# Worked problems in redesigning a nanobody against a transposase family protein

The target is a transposase family protein from Bacteria; the binder is a nanobody.

Target sequence: MTQQELFAAALGLVAPWKVVRIEFSAAEKRLDIHLDFDRGSLFPCPNCQALGKAYDTTDDCWRHLNFFQHAAFLHARVPRCDCQSCHTIRKVAVPWARPGSGFYPFV

Starting binder sequence: EVQLQASGGGLVQAGGSLRLSCAASRSLSIYASQGWYRQAPGKQRELVASINNDGNTYYPDSVKGRFAISRDNAENTVYLQMNSLKPEDTAVYYCNTLDYSARKFWGQGTQVTVSS

Folding the sequences together gives this model.
Amino acid sequence: MTQQELFAAALGLVAPWKVVRIEFSAAEKRLDIHLDFDRGSLFPCPNCQALGKAYDTTDDCWRHLNFFQHAAFLHARVPRCDCQSCHTIRKVAVPWARPGSGFYPFV
Amino acid sequence: EVQLQASGGGLVQAGGSLRLSCAASRSLSIYASQGWYRQAPGKQRELVASINNDGNTYYPDSVKGRFAISRDNAENTVYLQMNSLKPEDTAVYYCNTLDYSARKFWGQGTQVTVSS
Repeated sequence: MTQQELFAAALGLVAPWKVVRIEFSAAEKRLDIHLDFDRGSLFPCPNCQALGKAYDTTDDCWRHLNFFQHAAFLHARVPRCDCQSCHTIRKVAVPWARPGSGFYPFV
Repeated sequence: EVQLQASGGGLVQAGGSLRLSCAASRSLSIYASQGWYRQAPGKQRELVASINNDGNTYYPDSVKGRFAISRDNAENTVYLQMNSLKPEDTAVYYCNTLDYSARKFWGQGTQVTVSS
């Protein structure tokens, strides 16, 4: 099991989401986990639930619970879905965060 | 797995109203959205209402102004109020919930029949 696979399992990630890079700094007391999705992935429109491809992405960051004495951050490219059914462009829901929380929930 | 049970269907005259209920076996607040779909014989299942975790709703034009989705998180139940029913609304109605990993979970359907 790679380090990426270990953290993906700990975060409860499912396809298309995966861990692509982990940066650990003892000096800065910091853990940065970088998440991404598989190319060509489909996402449900947050408005009407129809499946669509990513239109574009934004880089977002979340503060996670500490990893021992280290501050933990999640980083991801979050797609917006261009829905062909309801004709809206909206950010997709991500498994590690709920809208409005500002924190990643553990499950 | 979450289990969903739709109920409240029946026979109603055109112009009448029905309220459907969808009871969930788990808290709805852990999901990204809930939806109501319908499927008439020989047709594909189509969305008629959705409500996301923020409470924002969506309706296709065919039912906008006539159908209203609502959610009671304390009762883990989603409702569909259907007014001004037309014979073309005759279908089996299904509820679903969408999780934050883009998986959809479906309930068993309830039959709605609108007579002229």

All structures and outcomes below were computed by a model, and none was measured in a laboratory. Residues are numbered sequentially along each chain.

## L98->R

The starting design is the first reference. Its L98 sits in CDR3, the third binding loop, and packs against P44 and Q49 of the target. The edit puts a long, positively charged arginine there. Can this spot accept a charge?

Result: The edit is strongly disfavored by the calculation, and the reference stays as it is. The model finds no dependable placement for R98, so there are no new contacts to read. A likely reason is that arginine gives up leucine's nonpolar packing and brings a charge that is costly to bury.

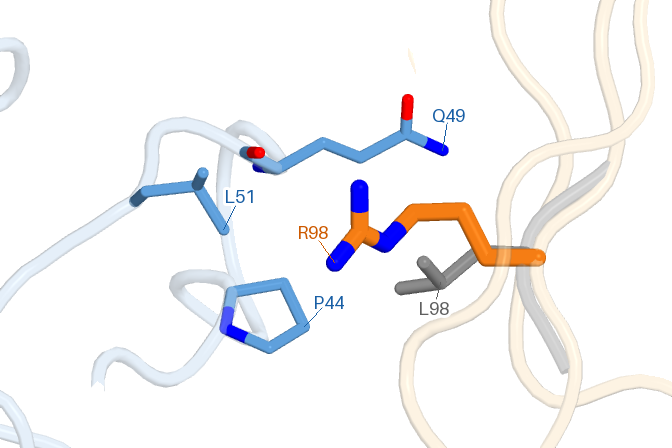
Close-up of L98->R laid onto the reference's pose, with the old side chain gray, the new one orange and target residues P44, Q49 and L51 blue. Only one of the repeated predictions is pictured each time, with dashes for its possible hydrogen bonds; the text counts only contacts that most of the models share.

## S50->D

S50 lies in CDR2, the second binding loop. Its side chain hydrogen-bonds to the backbone of target residue N47. Aspartate is also small and polar, but it carries a negative charge. Is that a fair exchange?

Result: The calculation disfavors this design by a wide margin, and the reference is kept. No trustworthy position emerges for D50. The added charge is the probable difficulty, since the neutral hydroxyl of serine already satisfies a polar partner at little cost.

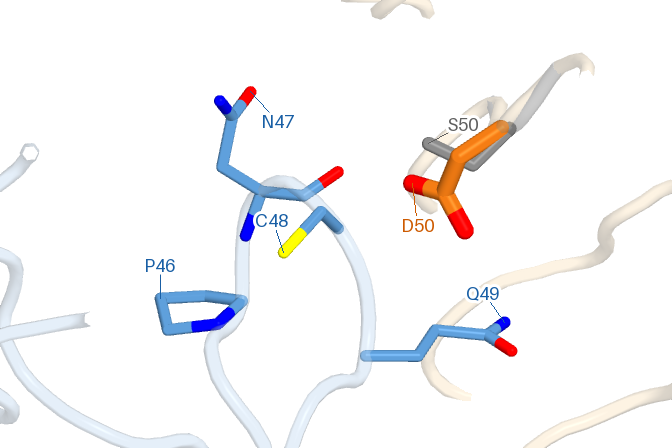
Close-up of S50->D laid onto the reference's pose, with target residues P46, N47, C48 and Q49.

## S33->R

S33, in CDR1, hydrogen-bonds to the side of the target at Q49. Arginine can also form hydrogen bonds, but it is far larger and charged. Does the extra reach help?

Result: It is predicted to destabilize the complex severely, so S33 remains in the reference. The new side chain has no settled place in the model. Size is the simplest explanation: a position filled by serine may have little room for arginine.

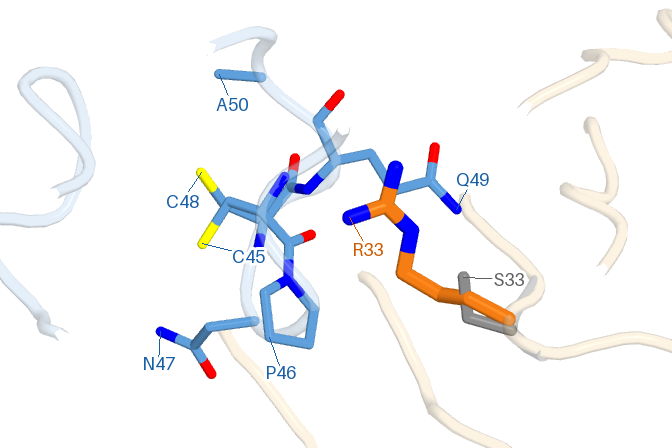
Close-up of S33->R laid onto the reference's pose, with target residues C45, P46, N47, C48, Q49 and A50.

## S101->T

S101 is in CDR3, where it makes only slight contact with V14 and P95 of the target. Threonine keeps the hydroxyl and adds one methyl group. Is so modest an edit tolerated?

Result: The design is disfavored, plainly though not drastically, and the reference does not change. T101 cannot be placed with confidence, and the contacts do not explain the loss. The added bulk may disturb the loop, but that is a tentative reading.

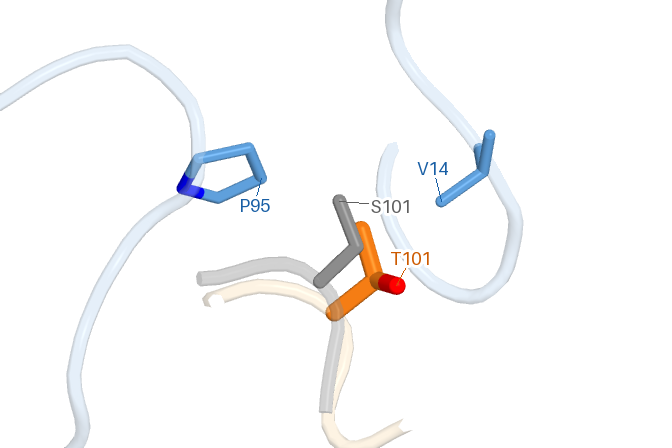
Close-up of S101->T laid onto the reference's pose, with target residues V14 and P95.

## Y100->D

Y100, also in CDR3, packs over a broad stretch of the target: A93, V94, P95, R98 and P99. Aspartate is small and negatively charged, and the target's R98 is positive. Could charge attraction replace the lost packing?

Result: The calculation disfavors the edit, and Y100 is retained. The model shows no reliable pose for D100, and so no dependable pairing with R98. The loss of a large aromatic surface from a mostly nonpolar patch probably matters more than the opposite charge nearby.

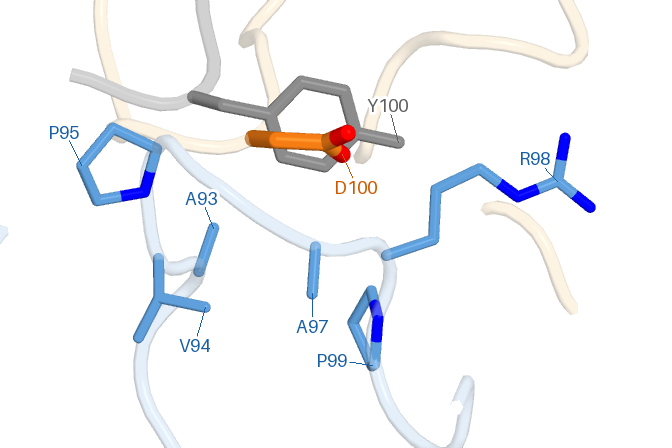
Close-up of Y100->D, with target residues A93, V94, P95, A97, R98 and P99.

## S33->H

Back in CDR1, S33 still hydrogen-bonds to the target's Q49. Histidine is polar, and smaller than arginine, though much bulkier than serine. Would a ring that can hydrogen-bond fit here?

Result: This design is predicted to be far less stable than the reference, which goes forward unchanged. H33 has no well-defined position. As with arginine, the likely obstacle is bulk at a site that serves a small side chain well.

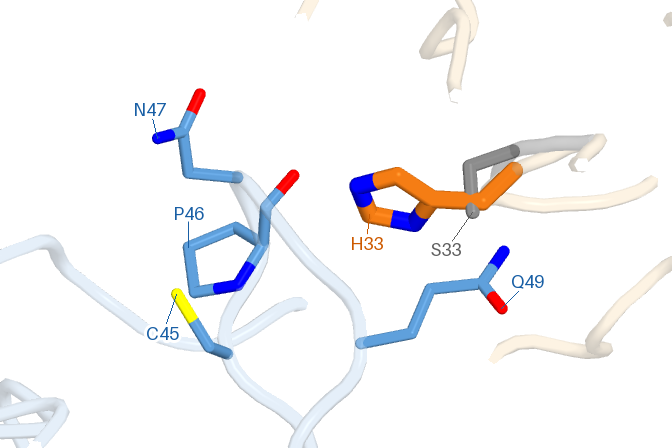
Close-up of S33->H laid onto the reference's pose, with target residues C45, P46, N47 and Q49.

## A102->L

A102, near the end of CDR3, packs on the target's P44. Leucine is nonpolar too, with more surface to offer. Does a larger greasy side chain improve on alanine?

Result: No; the edit is disfavored by a clear margin, and A102 stays. The model does not settle on a position for L102. Leucine's polarity suits a proline neighbor, so its size is the more plausible problem.

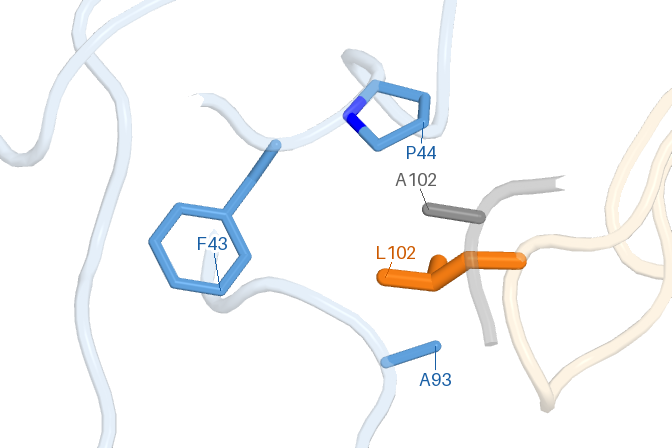
Close-up of A102->L, with target residues F43, P44 and A93.

## D54->E + Y58->H + Y100->V

Three edits arrive together. In CDR2, D54 just grazes the target's P99, while Y58 packs on N47, C48 and C86. In CDR3, Y100 covers A93, V94, P95, R98 and P99. The replacements are a longer acid, a smaller ring and a compact aliphatic residue. What is their combined effect?

Result: The set is predicted to destabilize the complex, and none of it is carried forward. All three new side chains lack a confident placement. Two tyrosines lose aromatic surface here, which may contribute, but the trial cannot divide the blame among the edits.

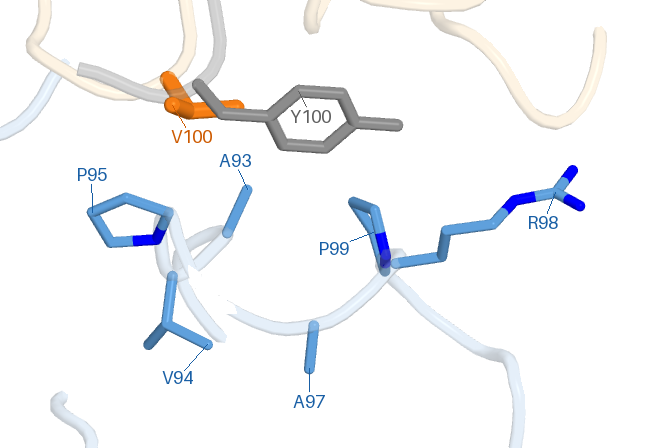
Close-up of Y100->V, with target residues A93, V94, P95, A97, R98 and P99.

## A102->T

The reference still has A102 packing on the target's P44. Threonine is larger than alanine but smaller than leucine, and it adds a hydroxyl. How does this intermediate choice fare?

Result: The calculation favors it, and the design with T102 becomes the new reference. The residue now packs on the target's L51 instead of P44. Threonine plausibly offers a little more nonpolar contact than alanine while remaining compact.

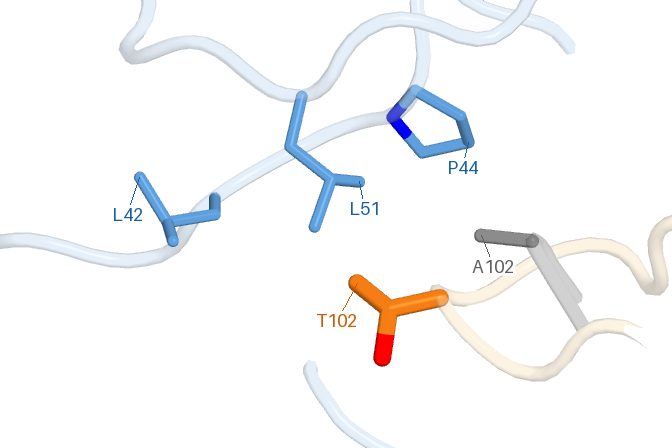
Close-up of A102->T, with target residues L42, P44 and L51.

## S101->I

In the new reference, the side chain of S101 hydrogen-bonds to the backbone of A15 on the target. Isoleucine cannot make that bond, but it offers a much larger nonpolar surface. Which counts for more?

Result: The edit is disfavored, and S101 is kept. I101 does have a clear pose, packing on the target's V14, A15 and P16. One reading is that this new packing does not repay the lost hydrogen bond, although the contacts alone would not have foretold it.

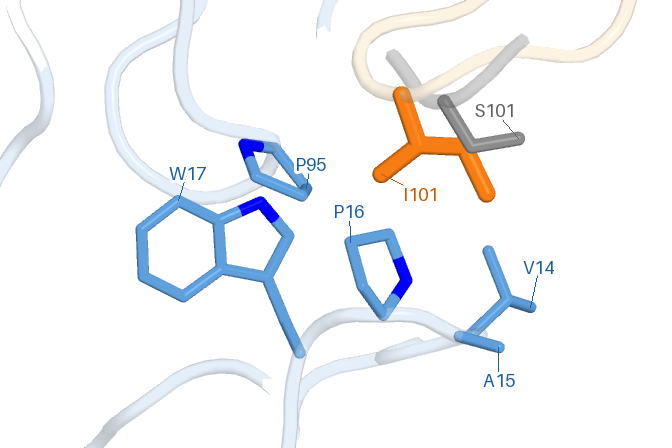
Close-up of S101->I, with target residues V14, A15, P16, W17 and P95.

## S50->D + N53->D + K104->E

This design adds acidic residues at three places. S50 hydrogen-bonds to the backbone of the target's N47, N53 (also in CDR2) skims P99, and K104 at the end of CDR3 packs on Q49. Can the interface take so much negative charge?

Result: The combination is strongly disfavored, and the reference is unchanged. None of the three new residues is placed reliably. S50->D alone also fared very badly on the earlier reference, so it may account for much of this result; the shares of the other two edits remain unknown.

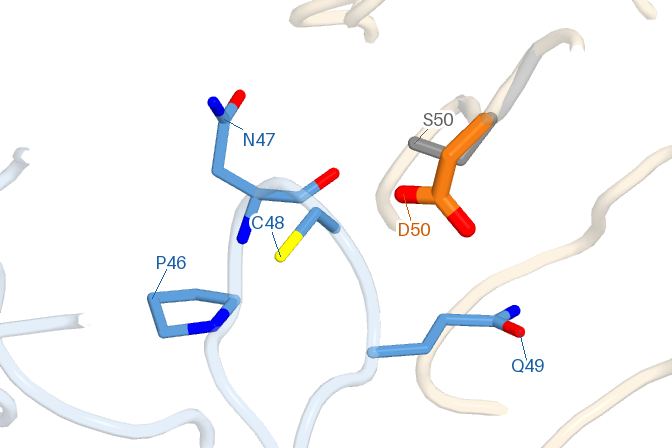
Close-up of S50->D laid onto the reference's pose, with target residues P46, N47, C48 and Q49.

## N56->D

N56 is in CDR2 and comes only loosely near R90 of the target. Aspartate is almost the same size but negatively charged, opposite to R90. Is a new charge pair worth having here?

Result: The prediction is essentially level, and N56 stays in the reference. D56 does form a salt bridge with the target's R90. The gain may be offset by the cost of stripping water from both charged groups, a common limit on such pairs.

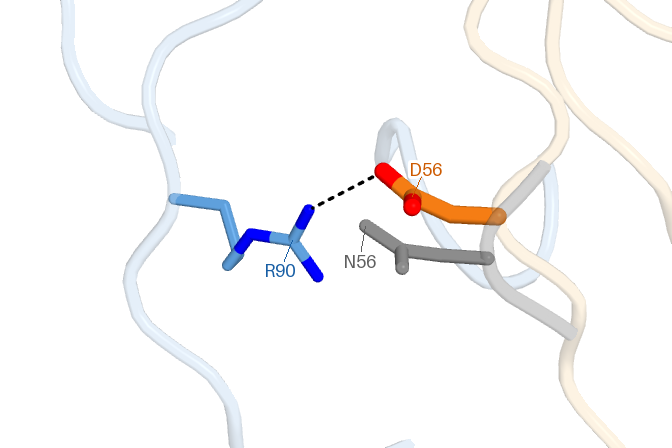
Close-up of N56->D, with target residue R90.

## Y100->I

Y100 packs on A93, V94, P95 and R98 in the present reference. Isoleucine keeps the nonpolar character but gives up the aromatic ring and the hydroxyl. Is greasiness enough?

Result: The calculation disfavors the design heavily, so the tyrosine remains. I100 has no dependable pose. Since aspartate also lost here, a consistent inference is that the broad aromatic ring itself is valuable at this position.

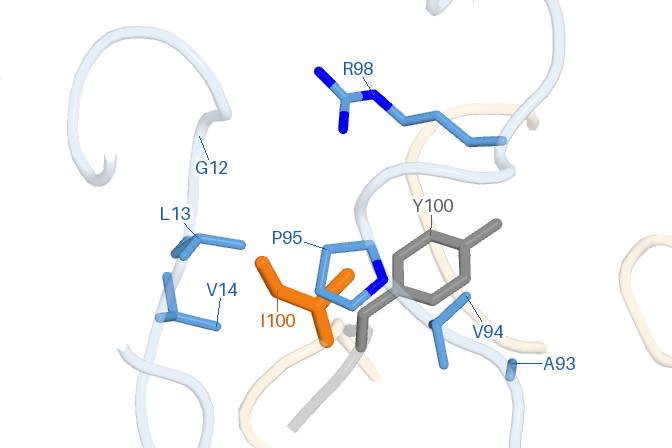
Close-up of Y100->I laid onto the reference's pose, with target residues G12, L13, V14, A93, V94, P95 and R98.

## A32->Y

A32, in CDR1, makes little more than passing contact with the target's A93. Tyrosine brings a large ring and a hydroxyl. Does the neighbor of S33 have room for it?

Result: The edit is predicted to stabilize the complex, and Y32 joins the reference. It packs on P44, P46 and A93 of the target, and its side chain hydrogen-bonds to the backbone of P44 and A93. Tyrosine probably succeeds by combining nonpolar surface with a polar group where alanine did little.

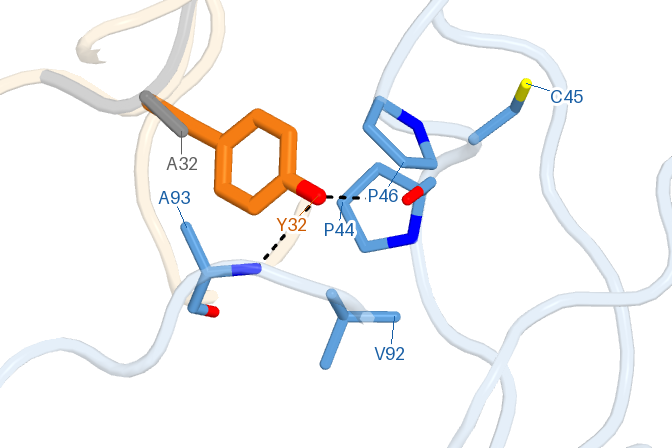
Close-up of A32->Y, with target residues P44, C45, P46, V92 and A93.

## S33->Y

Next door, S33 keeps its hydrogen bond to the target's Q49. The same kind of residue just introduced at position 32 is now tried here. Does tyrosine carry over?

Result: It does not; the design is disfavored by a large margin and S33 stays. Y33 finds no stable position in the model. Arginine, histidine and tyrosine have now all failed here, and the trait they share is being much larger than serine.

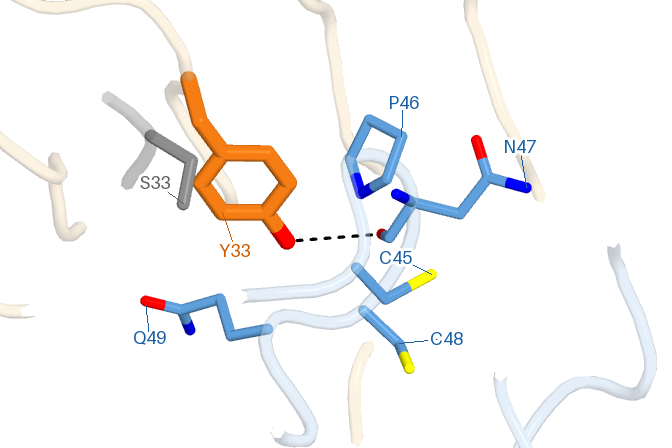
Close-up of S33->Y, with target residues C45, P46, N47, C48 and Q49.

## N52->L + D54->W

Both positions lie in CDR2. N52's side chain hydrogen-bonds to the backbone of the target's P46, while D54 has no lasting contact. The pair of edits trades a polar residue and an acid for two large nonpolar ones. Is that too much grease?

Result: The calculation favors the pair, and both edits enter the reference. L52 packs on the target's P46 and A93. W54 packs on A97, R98 and P99, and its side chain hydrogen-bonds to the backbone of V94 and A97. Elsewhere, the binder's Y58 loses its packing on C48 and S101 loses its packing on V14. Added nonpolar surface likely outweighs these losses, but the trial does not show which edit matters more.

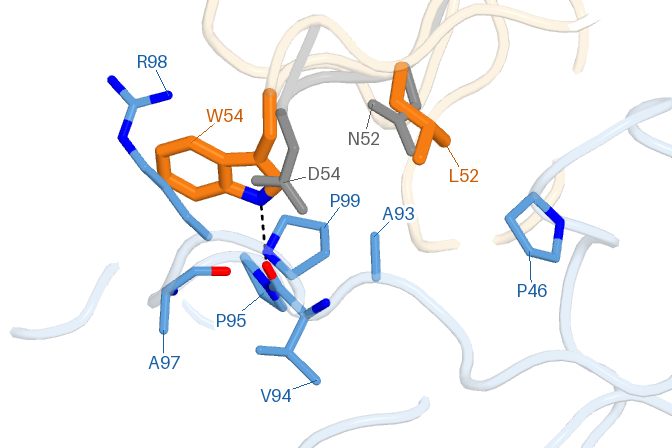
Close-up of N52->L and D54->W, the old binder laid onto the new pose, with target residues P46, A93, V94, P95, A97, R98 and P99.

## S101->I, with Y32, L52 and W54 in place

S101 still hydrogen-bonds to the backbone of the target's A15. Its surroundings have changed since isoleucine was last tried. Does the answer change with them?

Result: The edit is again disfavored, this time strongly, and S101 is retained. Unlike before, I101 has no confident placement. Loss of the serine's hydrogen bond remains a reasonable partial explanation; why the penalty is larger is not evident from the contacts.

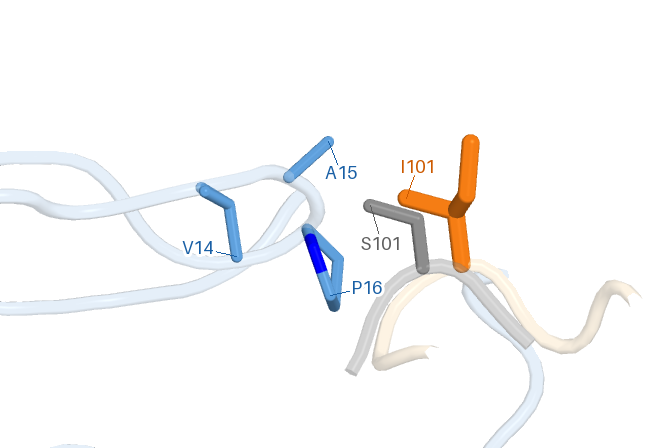
Close-up of S101->I, with target residues V14, A15 and P16.

## N56->D, with Y32, L52 and W54 in place

N56 now merely brushes P99 of the target. Aspartate could once more seek out R90. Does the charge pair pay off in this setting?

Result: The calculation sees no real difference, and N56 is kept. The salt bridge between D56 and the target's R90 appears again. Its benefit and the cost of removing water from the charges may again roughly cancel.

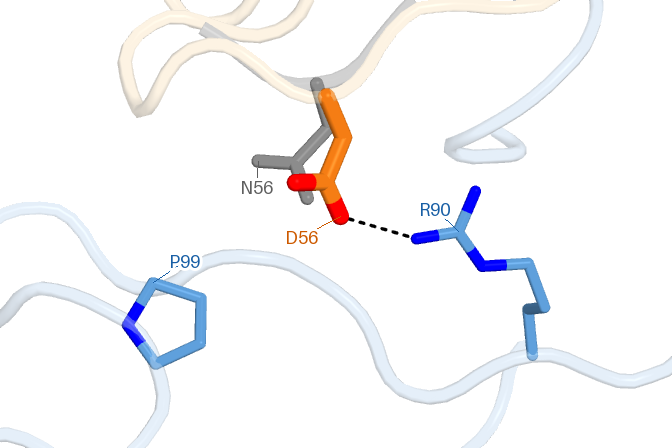
Close-up of N56->D, with target residues R90 and P99.

## N53->R + S101->I + T102->G

One edit falls in CDR2 and two in CDR3. N53 has no steady contact with the target, S101 hydrogen-bonds to the backbone of A15, and T102 packs on L51. The edits bring in a long charged residue, the isoleucine seen twice already, and the smallest residue of all. What happens when they act together?

Result: The set is predicted to stabilize the complex, and all three edits are adopted. R53's side chain hydrogen-bonds to the backbone of the target's P95, I101 packs on A15 and P16, and G102 lightly touches P44 and L51. The binder's Y100 also gains packing on V14. Since isoleucine lost when tried alone, its companions seem to matter; glycine's flexibility may help the loop adjust, but no trial isolates that effect.

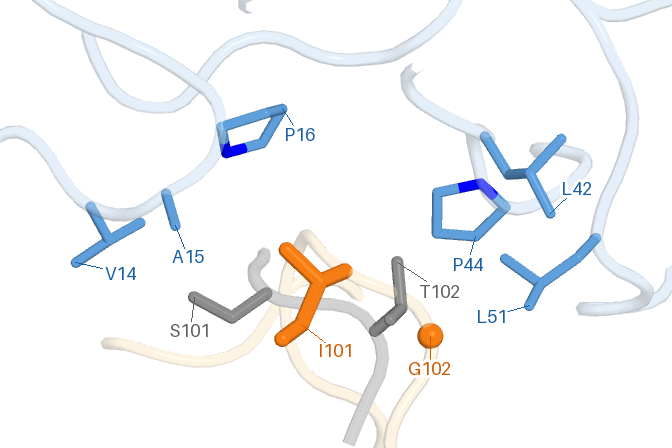
Close-up of S101->I and T102->G, with target residues V14, A15, P16, L42, P44 and L51.

## The resulting design

This last reference is the best design overall, and it is predicted to be far better than the start. It carries A32->Y, N52->L, N53->R, D54->W, S101->I and A102->G.

Final binder sequence: EVQLQASGGGLVQAGGSLRLSCAASRSLSIYYSQGWYRQAPGKQRELVASILRWGNTYYPDSVKGRFAISRDNAENTVYLQMNSLKPEDTAVYYCNTLDYIGRKFWGQGTQVTVSS

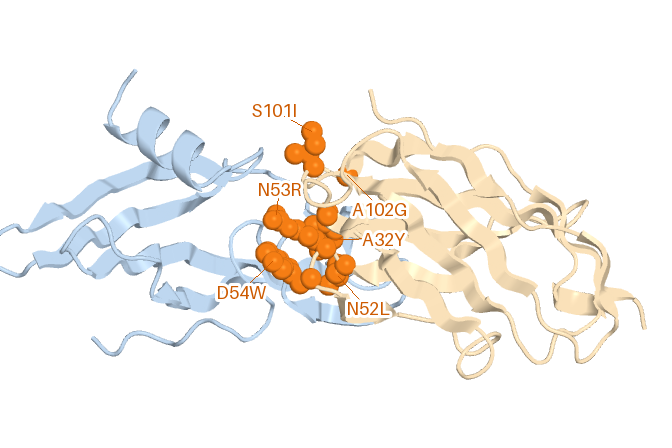
The whole final complex, with the target pale blue, the binder pale orange and the side chains that differ from the start shown as orange spheres.

## What this target wants from a binder

The predictions favor a binder that treats the site as two kinds of surface. Around the target's N47 and Q49, they favor modest, neutral polar groups. S33 and N96 hydrogen-bond to Q49, as does the framework residue Y37, while S50 reaches the backbone of N47. Position 33 should stay small: every larger residue tried there lost badly. Position 50 should avoid aspartate, which lost heavily both alone and in company.

The rest of the site is largely nonpolar, and here the predictions favor broad side chains, especially aromatic ones. Y32 covers P44, P46 and A93 and also bonds to the target's backbone; it is the clearest single gain from adding an aromatic residue. Y100 lies over V14, V94 and P95, and neither an acid nor an aliphatic residue proved a good substitute. L98 should remain nonpolar, since arginine fared very poorly against P44 and Q49. L52 on P46 and W54 on A97, R98 and P99 extend this surface, though they were tested only as a pair.

Positions 101 and 102 call for more caution. At 102, threonine improved on alanine and leucine did not, while glycine was accepted only alongside other edits; compact residues are the safer choice. At 101, threonine and isoleucine both lost alone, yet isoleucine belongs to the best design. It is best considered together with R53 and G102, whose separate effects are unknown.

Finally, a new contact is no guarantee of a better prediction. The salt bridge from D56 to the target's R90 formed twice without a gain, and isoleucine at 101 once packed well and still lost. The predictions favor adding nonpolar or aromatic surface where the binder previously did little, while leaving the small polar residues that already hold N47 and Q49 alone.